Mutations in an antibody Fv modelled against an Anguilla protein

The target is a cathepsin propeptide inhibitor domain-containing protein from Anguilla, possibly represented here by a single domain.

Target sequence: MDNDLERTAELYDNDNEEEVEKAWKEWKQTFEKSYGTPEEEERRKKAWLDTRALITEHNKEYLEGRESYSMGVNQFTDMLPGELPPMGHLSSPSEERG

Starting Fv, with its heavy chain (HC) and light chain (LC) each numbered sequentially: VH: EVQLQQSGAELVRPGSSVKISCKGSGYDFTDYITNWVKQRPGQGLEWIGQIDPFNGKTNYNGKFKGKATLTADKSSSTAYMQLSSLTSEDSAVYFCASYDVYGSTYLKFWGQGTSVTVSS VL: DIVLTQSPASLTVSLGQRATISCRASESLYVLPINYLHWYQQKPGQPPKLLIYRASTLESGIPARFSGSGSRTDFTLTINPVEADDVATYYCQQGLSSPYTFGGGTKLEIK

Predicted starting complex, target first:
């Protein structure tokens, strides 16, 4: 039961290069991502960074009580906006029981 | 200044093919997805398909599979649409239009249109 | 395919009045936090011109008398006040799901 706990949510810092590189490597490993060329990887990394920024903006609203749930990265975080996402390209609802 | 310049009007016979060009300038051609849109006289807009010039990947409206073939040449910043087995139903103005690959699929830049007239 | 239904098909207003154009989608166009609904203006003999993207964001260089609202399935383009230069056909477009589709258009005329 989480009635008295403060809200928590992911706030990604895309300006911290060291943390970004570590997070990118770990995210690719977690979701078994492999890209055919370095140029394709850079394009996907940019999409991934853009999605993290949108998630962070949303989660700030959640922490301030203006949104009812938080979001996180998932297997679709590297998708380009023009692709056909199966369930939405930012994140799936988490099973957080906060 | 961003510009999409399309090739000139075409008057063609039924059963033939035509290839329309769309040359982009003033932006990085491979950062934008090139879309093609059909407009018959006095009618609305119909999406034909798109091509990602970065990798050549295409996606077609099923109504235009077998009718339209999309290609792109990165070195000349030019996208192409070939229309085959032309009939009078293919008489229309065809637009190219581009959205930012990282954007939200809104067509920001438009060519001036290419009129195709199929007559016997 | 996602069907976009625009209403009315044509609209006649007086200069200086408000024009309201509706676009209804057969499926939600919302993938958090974006509505993939965009508005275009087309004058005879010209290509369409982007007015509003992501339901409510005004494109650079478009006058502030154009605005967009709505979410998910119900969207509205508002022109207030209408000026003579606004005589055109207006289209909504969904960019969520292939094939991308346009509404049937709304022709705006000045009385």
């Amino acid at each position: 039961m989480d009635n008295d706990l403060e809200r928590t949510a992911e706030l990604y810092d895309n300006d911290n290069e060291e943390e970004v590189e570590k997070a990118w490597k770990e995210w690719k490993q977690t979701f078994e991502k492999s890209y055919g060329t370095p140029e394709e990887e850079e394009r996907r990394k940019k999409a991934w960074l853009d999605t993290r920024a949108l998630i962070t903006e949303h989660n700030k609203e959640y922490l301030e009580g203006r949104e009812s749930y938080s979001m996180g990265v998932n297997q679709f975080t590297d998708m380009l906006p023009g692709e056909l996402p199966p369930m939405g390209h930012l994140s799936s609802p988490s099973e957080e029981r906060g | 200044e961003v510009q999409l310049q399309q090739s000139g009007a075409e008057l063609v016979r039924p059963g033939s093919s035509v290839k329309i060009s769309c040359k982009g300038s003033g932006y990085d051609f491979t950062d934008y997805i090139t879309n093609w849109v059909k407009q018959r006289p006095g009618q609305g807009l119909e999406w034909i398909g798109q091509i990602d010039p970065f990798n050549g990947k295409t996606n077609y409206n099923g109504k235009f599979k077998g009718k339209a073939t999309l290609t792109a040449d990165k070195s000349s910043s030019t996208a192409y649409m070939q229309l085959s087995s032309l009939t009078s139903e293919d008489s229309a103005v065809y637009f190219c239009a581009s959205y930012d690959v990282y954007g939200s699929t809104y067509l920001k830049f438009w060519g001036q249109g290419t009129s195709v007239t199929v007559s016997s | 395919d996602i069907v976009l239904t625009q209403s009315p098909a044509s609209l006649t207003v007086s200069l200086g009045q408000r024009a309201t154009i509706s676009c209804r989608a057969s499926e939600s166009l919302y993938v958090l936090p974006i509505n993939y609904l965009h508005w275009y203006q087309q004058k005879p003999g010209q290509p369409p011109k982007l007015l509003i993207y992501r339901a409510s964001t005004l494109e650079s260089g478009i006058p502030a008398r154009f605005s967009g609202s709505g979410s998910r399935t119900d969207f509205t383009l508002t022109i207030n006040p209408v000026e003579a230069d606004d005589v055109a056909t207006y289209y909504c477009q969904q960019g969520l799901s292939s094939p991308y589709t346009f509404g049937g258009g709304t022709k705006l005329e000045i009385k």

Nothing was tested in the laboratory, so all structures and all effects on binding are model predictions.

Round 1 combines HC Gly103→Pro with LC Ser97→Val. In the starting design, the initial parent sequence, the glycine only grazes target Pro81 and the serine only grazes target Leu84. The pair is predicted to be severely damaging, and the model cannot place the variant reliably on the target. Proline may deny the third HC loop a backbone shape that glycine allows, but the effect of the valine cannot be separated out.

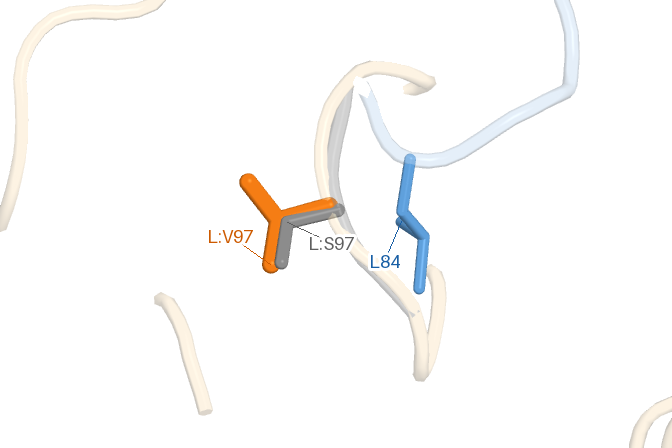
LC Ser97→Val near target Leu84, overlaid on the parent pose, with the old side chain in gray, the new one in orange and the target in blue. The close-ups each come from a single predicted structure, whose polar contacts are dashed; the description keeps to bonds found in a majority of the models.

Round 2 introduces HC Phe54→Glu and HC Tyr99→Leu. The phenylalanine lies against target Glu39, Glu40 and Arg43, and the tyrosine against target Gly82. The variant is predicted to bind far more weakly, with no dependable binding geometry. A carboxylate beside two target glutamates could be repelled, and both mutations remove an aromatic surface, so either may contribute.

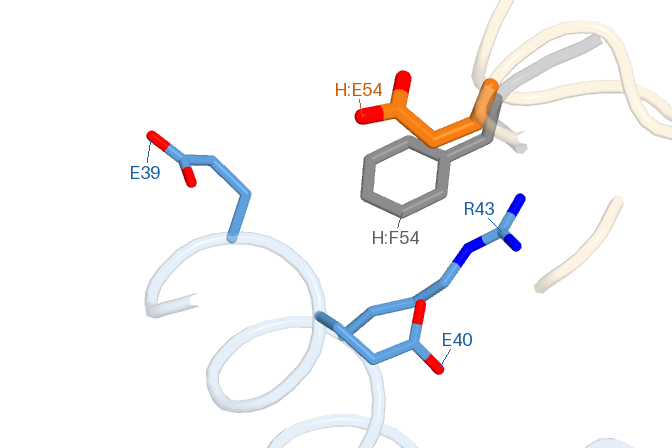
HC Phe54→Glu overlaid on the parent pose, with target Glu39, Glu40 and Arg43.

Round 3 tests LC Val31→Tyr, at a position in the first LC loop that has no persistent contact with the target. The mutation is predicted to be advantageous and enters the parent sequence. The tyrosine makes no persistent contact in this model either, but nearby LC Ile34 now rests against target Leu54. The larger residue may help settle the loop against a hydrophobic surface, although the contacts explain the gain only indirectly.

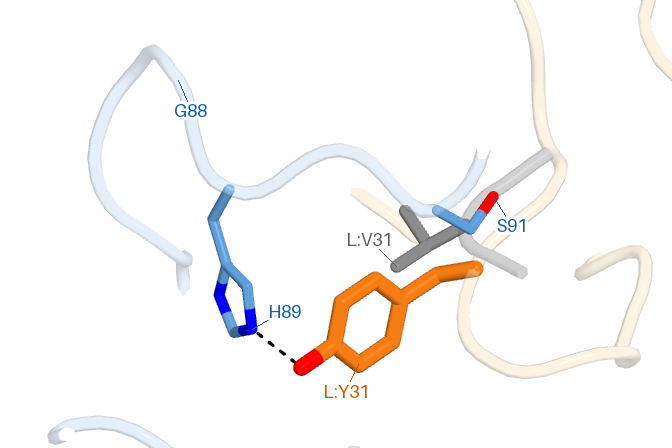
LC Val31→Tyr with target Gly88, His89 and Ser91.

In round 4, HC Asp52→Tyr replaces the residue that forms a salt bridge with target Arg43. The prediction is for much weaker binding, and no reliable pose emerges. Tyrosine cannot balance the charge of the arginine and needs considerably more room. Because this is a single mutation, it points to a requirement for a compact, probably acidic, side chain here.

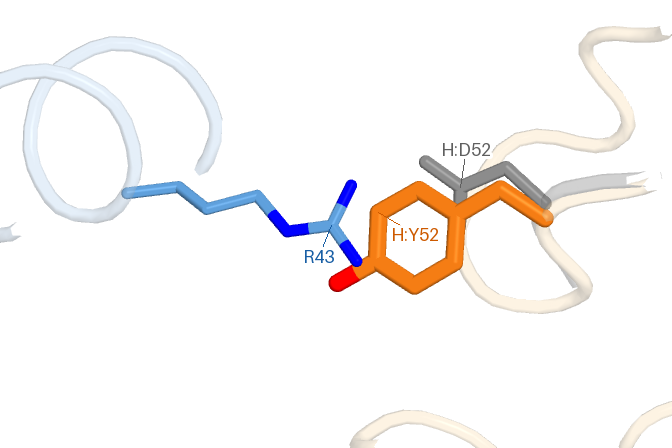
HC Asp52→Tyr overlaid on the parent pose, with target Arg43.

Round 5 makes the mutation HC Tyr102→Arg. The tyrosine, in the third HC loop, sits against target Arg43, Lys46 and Leu80. This change is predicted to be highly damaging and leaves the position of the Fv uncertain. A broad, uncharged ring can cover leucine and the aliphatic stems of basic residues, whereas arginine probably loses that fit and brings a positive charge close to two others.

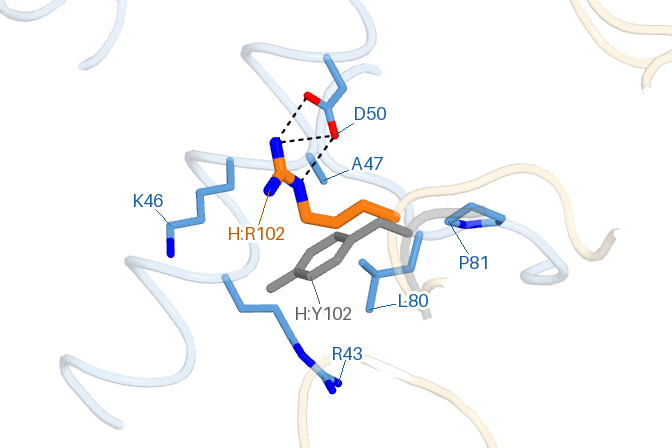
HC Tyr102→Arg among target residues that include Arg43, Lys46, Asp50 and Leu80.

Round 6 examines LC Leu96→Lys, where the leucine has no sustained contact with the target. The lysine is predicted to be tolerated, with no clear gain, and the parent sequence is retained. The new side chain merely brushes target Leu84, which suggests that the position is exposed enough to accommodate a charge.

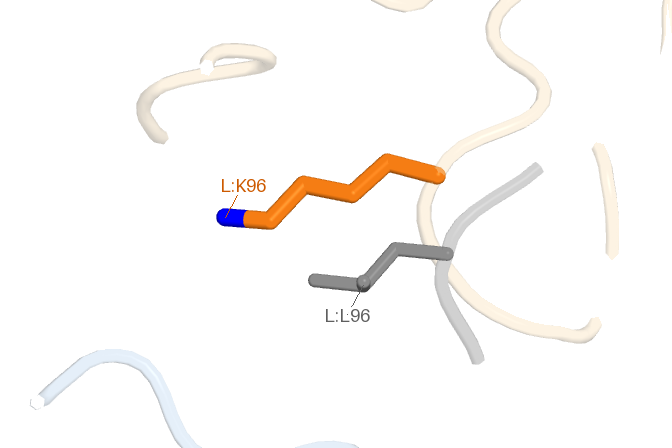
LC Leu96→Lys, with no target residue close enough to be drawn.

Round 7 pairs HC Asn55→Asp with LC Tyr30→Ser. Both original residues make only marginal contacts, the asparagine with target Glu40 and Arg43, and the tyrosine with target His58, Glu67 and Tyr69. The variant is predicted to bind much more weakly and has no well-defined pose. An added negative charge near Glu40 is one plausible cause, though this round alone cannot distinguish it from the loss of the tyrosine.

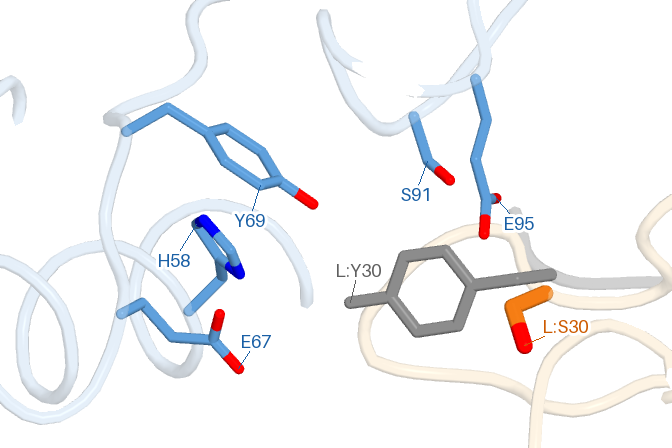
LC Tyr30→Ser overlaid on the parent pose, with target residues including His58, Glu67 and Tyr69.

Round 8 brings together HC Val101→Leu and LC Ser97→Thr. The valine is in contact with target Arg43 and Leu80, while the serine has no lasting contact in the current parent sequence. Although both changes are chemically conservative, they are predicted to be strongly damaging together, and the Fv is no longer docked with confidence. Leucine may be too long for the space that valine fills. Alternatively, LC position 97 may accept a beta-branched residue poorly, as the valine of round 1 was also of that kind.

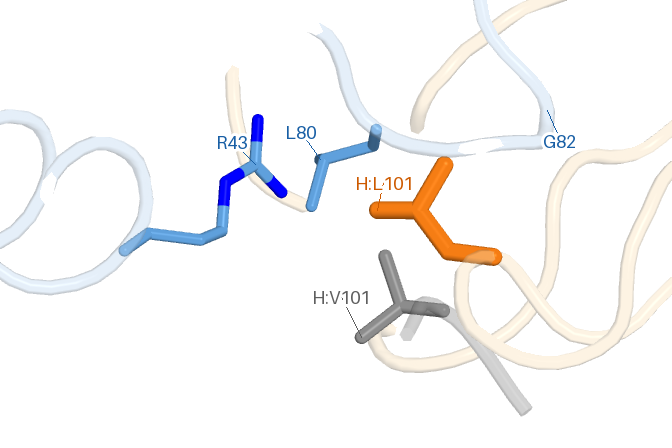
HC Val101→Leu with target Arg43, Leu80 and Gly82.

Round 9 changes that same noncontacting serine on its own, with LC Ser97→Lys. Predicted binding is essentially unchanged, and the mutation is not adopted. The lysine reaches target Pro85, a contact that brings no evident benefit. The position can therefore take a long, flexible side chain, so size alone is unlikely to account for any part it plays in rounds 1 and 8.

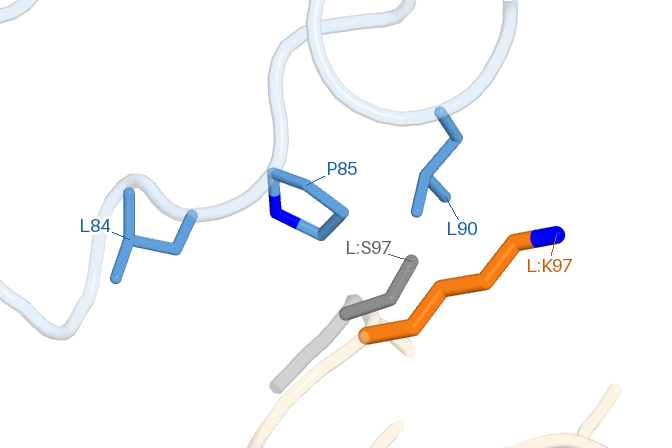
LC Ser97→Lys with target Leu84, Pro85 and Leu90.

Round 10 combines HC Tyr102→His with LC Glu27→Arg. The tyrosine spans target Arg43, Lys46 and Leu80, and the glutamate has no regular partner on the target. The variant is predicted to bind more weakly. Histidine keeps the contacts with Arg43 and Lys46 but loses Leu80, and the new LC arginine just reaches target Met87. The smaller, more polar ring probably covers this site less well, although the LC charge reversal may also contribute.

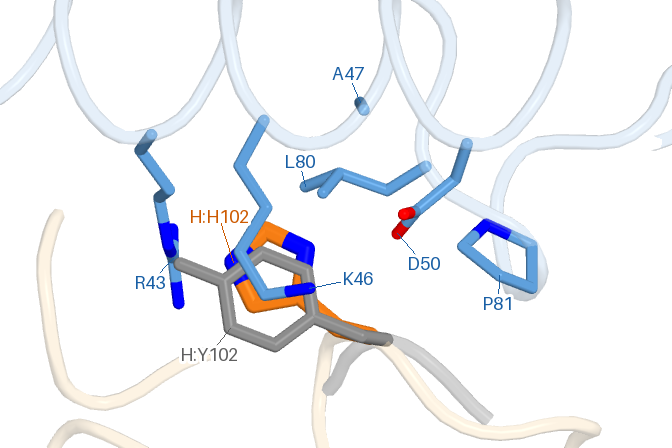
HC Tyr102→His among target residues that include Arg43, Lys46 and Leu80.

Round 11 alters the third LC loop with LC Leu96→Ile and LC Tyr100→Ile. The leucine makes no consistent contact, and the tyrosine, which hydrogen-bonds to the backbone of target Gly82 in the starting design, touches it only lightly in the current parent sequence. The combination is predicted to be damaging. LC Ile96 meets target Leu90 and LC Ile100 meets target Leu84, and the Fv shifts on the target. HC Trp47 and Gln50 also come against Leu84, and HC Tyr99 gains a hydrogen bond to the Gly82 backbone. At the same time, target Arg43 loses its hydrogen bond with the HC Thr30 backbone and its contact with HC Val101, and LC Ile34 leaves target Leu54. The new hydrophobic contacts apparently do not compensate for the loosened hold on Arg43 and Leu54.

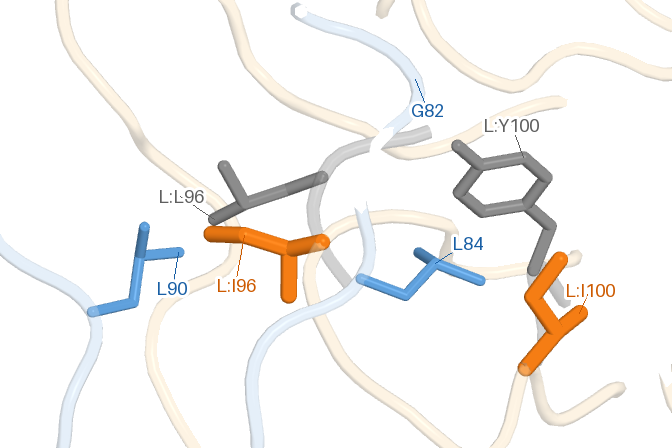
LC Leu96→Ile and LC Tyr100→Ile with target Gly82, Leu84 and Leu90.

Round 12 introduces HC Thr30→Phe and LC Tyr30→Pro. The threonine hydrogen-bonds through its backbone to target Arg43, and the tyrosine skims target His58, Glu67 and Tyr69. A large drop in binding is predicted, with no trustworthy pose. A backbone bond does not require threonine as such, but a bulky ring could displace it, and proline could distort the first LC loop. The two effects are not resolved.

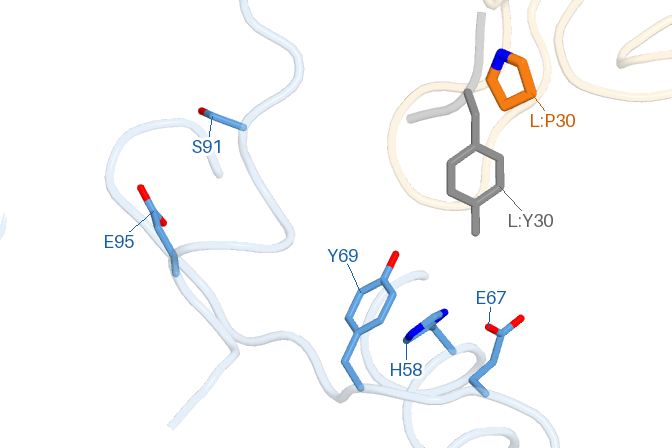
LC Tyr30→Pro with target residues including His58, Glu67 and Tyr69.

Round 13 tests HC Val101→Met with LC Tyr31→Gly. The valine adjoins target Arg43 and Leu80, and the tyrosine, introduced in round 3, has no stable contact in the parent model. These mutations are predicted to be very damaging, and the model does not settle on a complex. As in round 8, a longer residue at HC position 101 may crowd the site, but glycine also removes a beneficial side chain and may leave the LC loop too flexible.

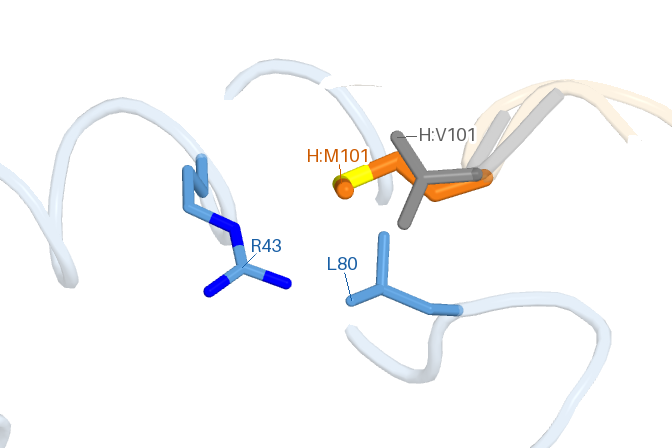
HC Val101→Met with target Arg43 and Leu80.

In round 14, the mutations are HC Tyr99→Ser and HC Tyr102→Ala. Tyr99 now lies only at the edge of target Gly82, whereas Tyr102 covers target Arg43, Lys46 and Leu80. The variant is predicted to bind far more weakly, and its placement is unreliable. Removing both rings probably strips the loop of contact surface and internal support. The result agrees with the earlier sensitivity of position 102 but does not isolate it.

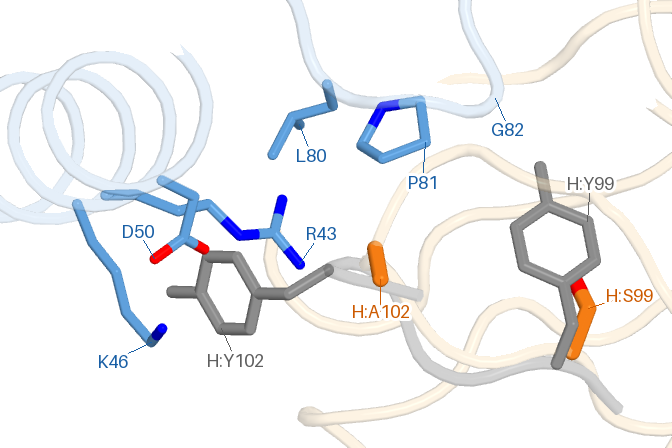
HC Tyr102→Ala and HC Tyr99→Ser overlaid on the parent pose, with target residues including Arg43, Lys46, Leu80 and Gly82.

Round 15 makes the single mutation HC Phe54→Lys, replacing the ring that lies across target Glu39, Glu40 and Arg43. It is predicted to be severely damaging, and no convincing pose is obtained. Lysine might in principle pair with the glutamates, but it would also approach Arg43. Since the variant with glutamate here in round 2 also loses its pose, the site appears to need a flat, nonpolar surface more than a charge of either sign.

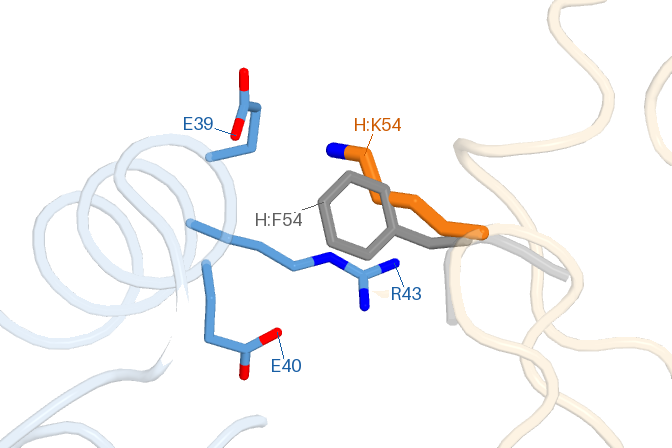
HC Phe54→Lys overlaid on the parent pose, with target Glu39, Glu40 and Arg43.

Round 16 pairs HC Thr105→Pro with LC Pro33→Arg. The threonine rests against target Pro81, and the LC proline against target His58. The variant is predicted to bind more tightly and becomes the parent sequence. HC Pro105 preserves the contact with Pro81, while LC Arg33 keeps His58 and extends to target Glu57. Arginine may suit this acidic region, which also includes Glu61 and Glu67, and proline may stiffen the third HC loop in a useful shape. The gain can be assigned only to the pair.

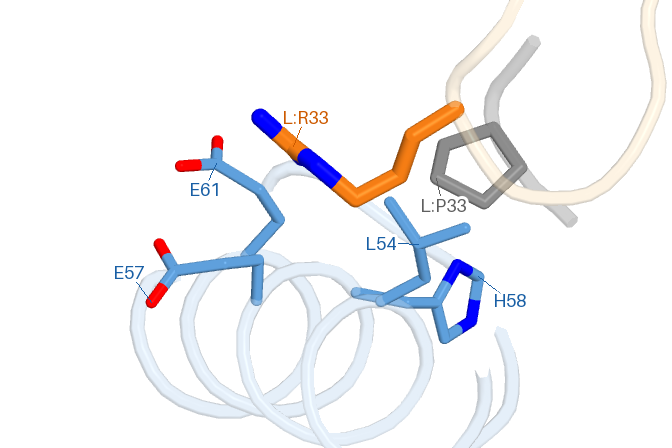
LC Pro33→Arg with target Leu54, Glu57, His58 and Glu61.

Round 17 combines HC Lys108→Glu with LC Tyr30→Ser. The lysine has no sustained contact with the target, and the tyrosine now only grazes target Glu67. The pair is predicted to be tolerated without improving binding, and is not carried forward. Neither new residue engages the target, but LC Arg33 leaves target Glu57, contacts Glu61 and forms a salt bridge with Glu67, apparently an even exchange among acidic partners. The tolerance of serine here makes HC Asn55→Asp the likelier cause of the loss in round 7, although the parent sequences differ.

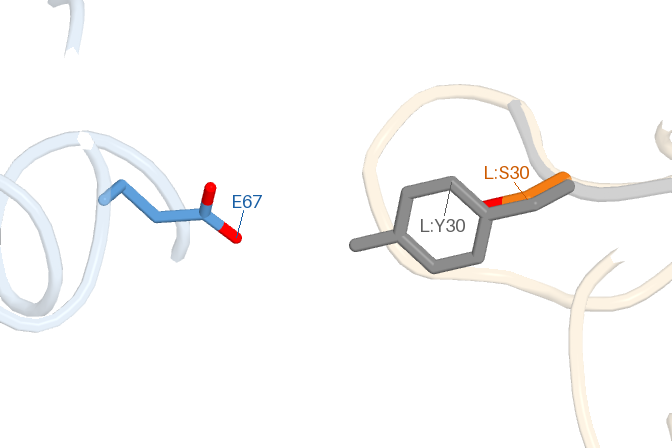
LC Tyr30→Ser with target Glu67.

Round 18 tests HC Lys108→Glu alone, again replacing a lysine that does not engage the target. The mutation is predicted to be neutral, and the parent sequence stands. The glutamate also makes no lasting contact, consistent with a position outside the interface. Comparison with round 17 implies that LC Tyr30→Ser likewise has little effect.

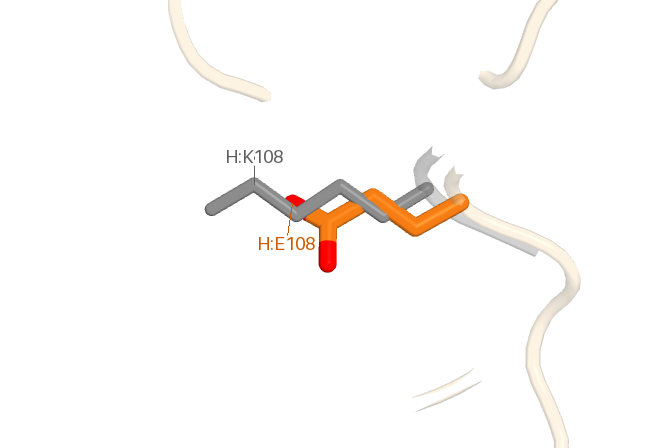
HC Lys108→Glu, with no target residue near enough to be shown.

The best design overall is the round 16 variant, which carries LC Val31→Tyr, LC Pro33→Arg and HC Thr105→Pro. It is predicted to bind far more tightly than the starting design, although its modelled interface is only moderately certain.

Final sequence: VH: EVQLQQSGAELVRPGSSVKISCKGSGYDFTDYITNWVKQRPGQGLEWIGQIDPFNGKTNYNGKFKGKATLTADKSSSTAYMQLSSLTSEDSAVYFCASYDVYGSPYLKFWGQGTSVTVSS VL: DIVLTQSPASLTVSLGQRATISCRASESLYYLRINYLHWYQQKPGQPPKLLIYRASTLESGIPARFSGSGSRTDFTLTINPVEADDVATYYCQQGLSSPYTFGGGTKLEIK

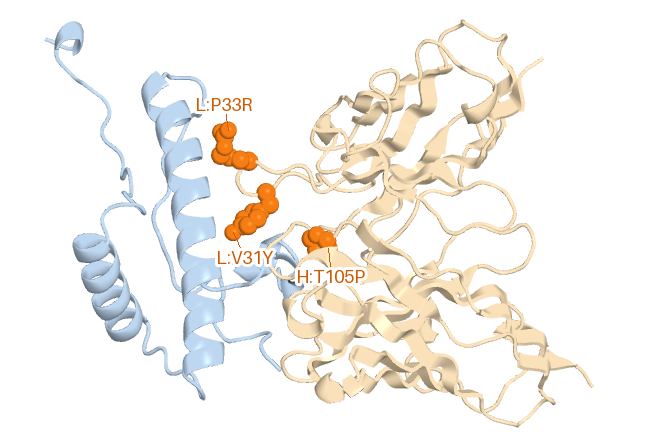
The whole final complex, with the target in pale blue, the Fv in pale orange and the side chains that differ from the start as orange spheres.

The predictions favor a binder that keeps target Arg43 closely surrounded. In the final model, HC Asp52 supplies a salt bridge, the HC Thr30 backbone a hydrogen bond, and HC Phe54, Val101 and Tyr102 the packing, with the last two also covering target Leu80. The best-supported preferences are a small acidic residue at HC position 52 and uncharged aromatic rings at 54 and 102. A compact hydrophobic residue at 101 is a more tentative preference, because it is only ever changed alongside another mutation. Nearby, HC Pro105 meets target Pro81, LC Tyr100 hydrogen-bonds to the target Gly82 backbone, and HC Lys57 forms a salt bridge with target Glu83.

On the LC side, the predictions favor hydrophobic coverage with a basic residue at its edge. LC Tyr31, despite lacking a persistent contact when introduced, lies against target Leu84, Met87 and Leu90 in the final model. LC Leu96 also meets Met87, LC Leu32 covers target Leu54, Ile55 and Met71, and LC Arg33, beneficial in combination with HC Pro105, lies along target Glu57 and His58. Lysine at LC position 96 or 97, serine at LC position 30 and glutamate at HC position 108 appear acceptable but offer no predicted gain. The changes to avoid are charged replacements for HC Phe54 or Tyr102, a bulky neutral replacement for HC Asp52, probably added negative charge near target Glu40, and new hydrophobic contacts that come at the expense of the hold on Arg43.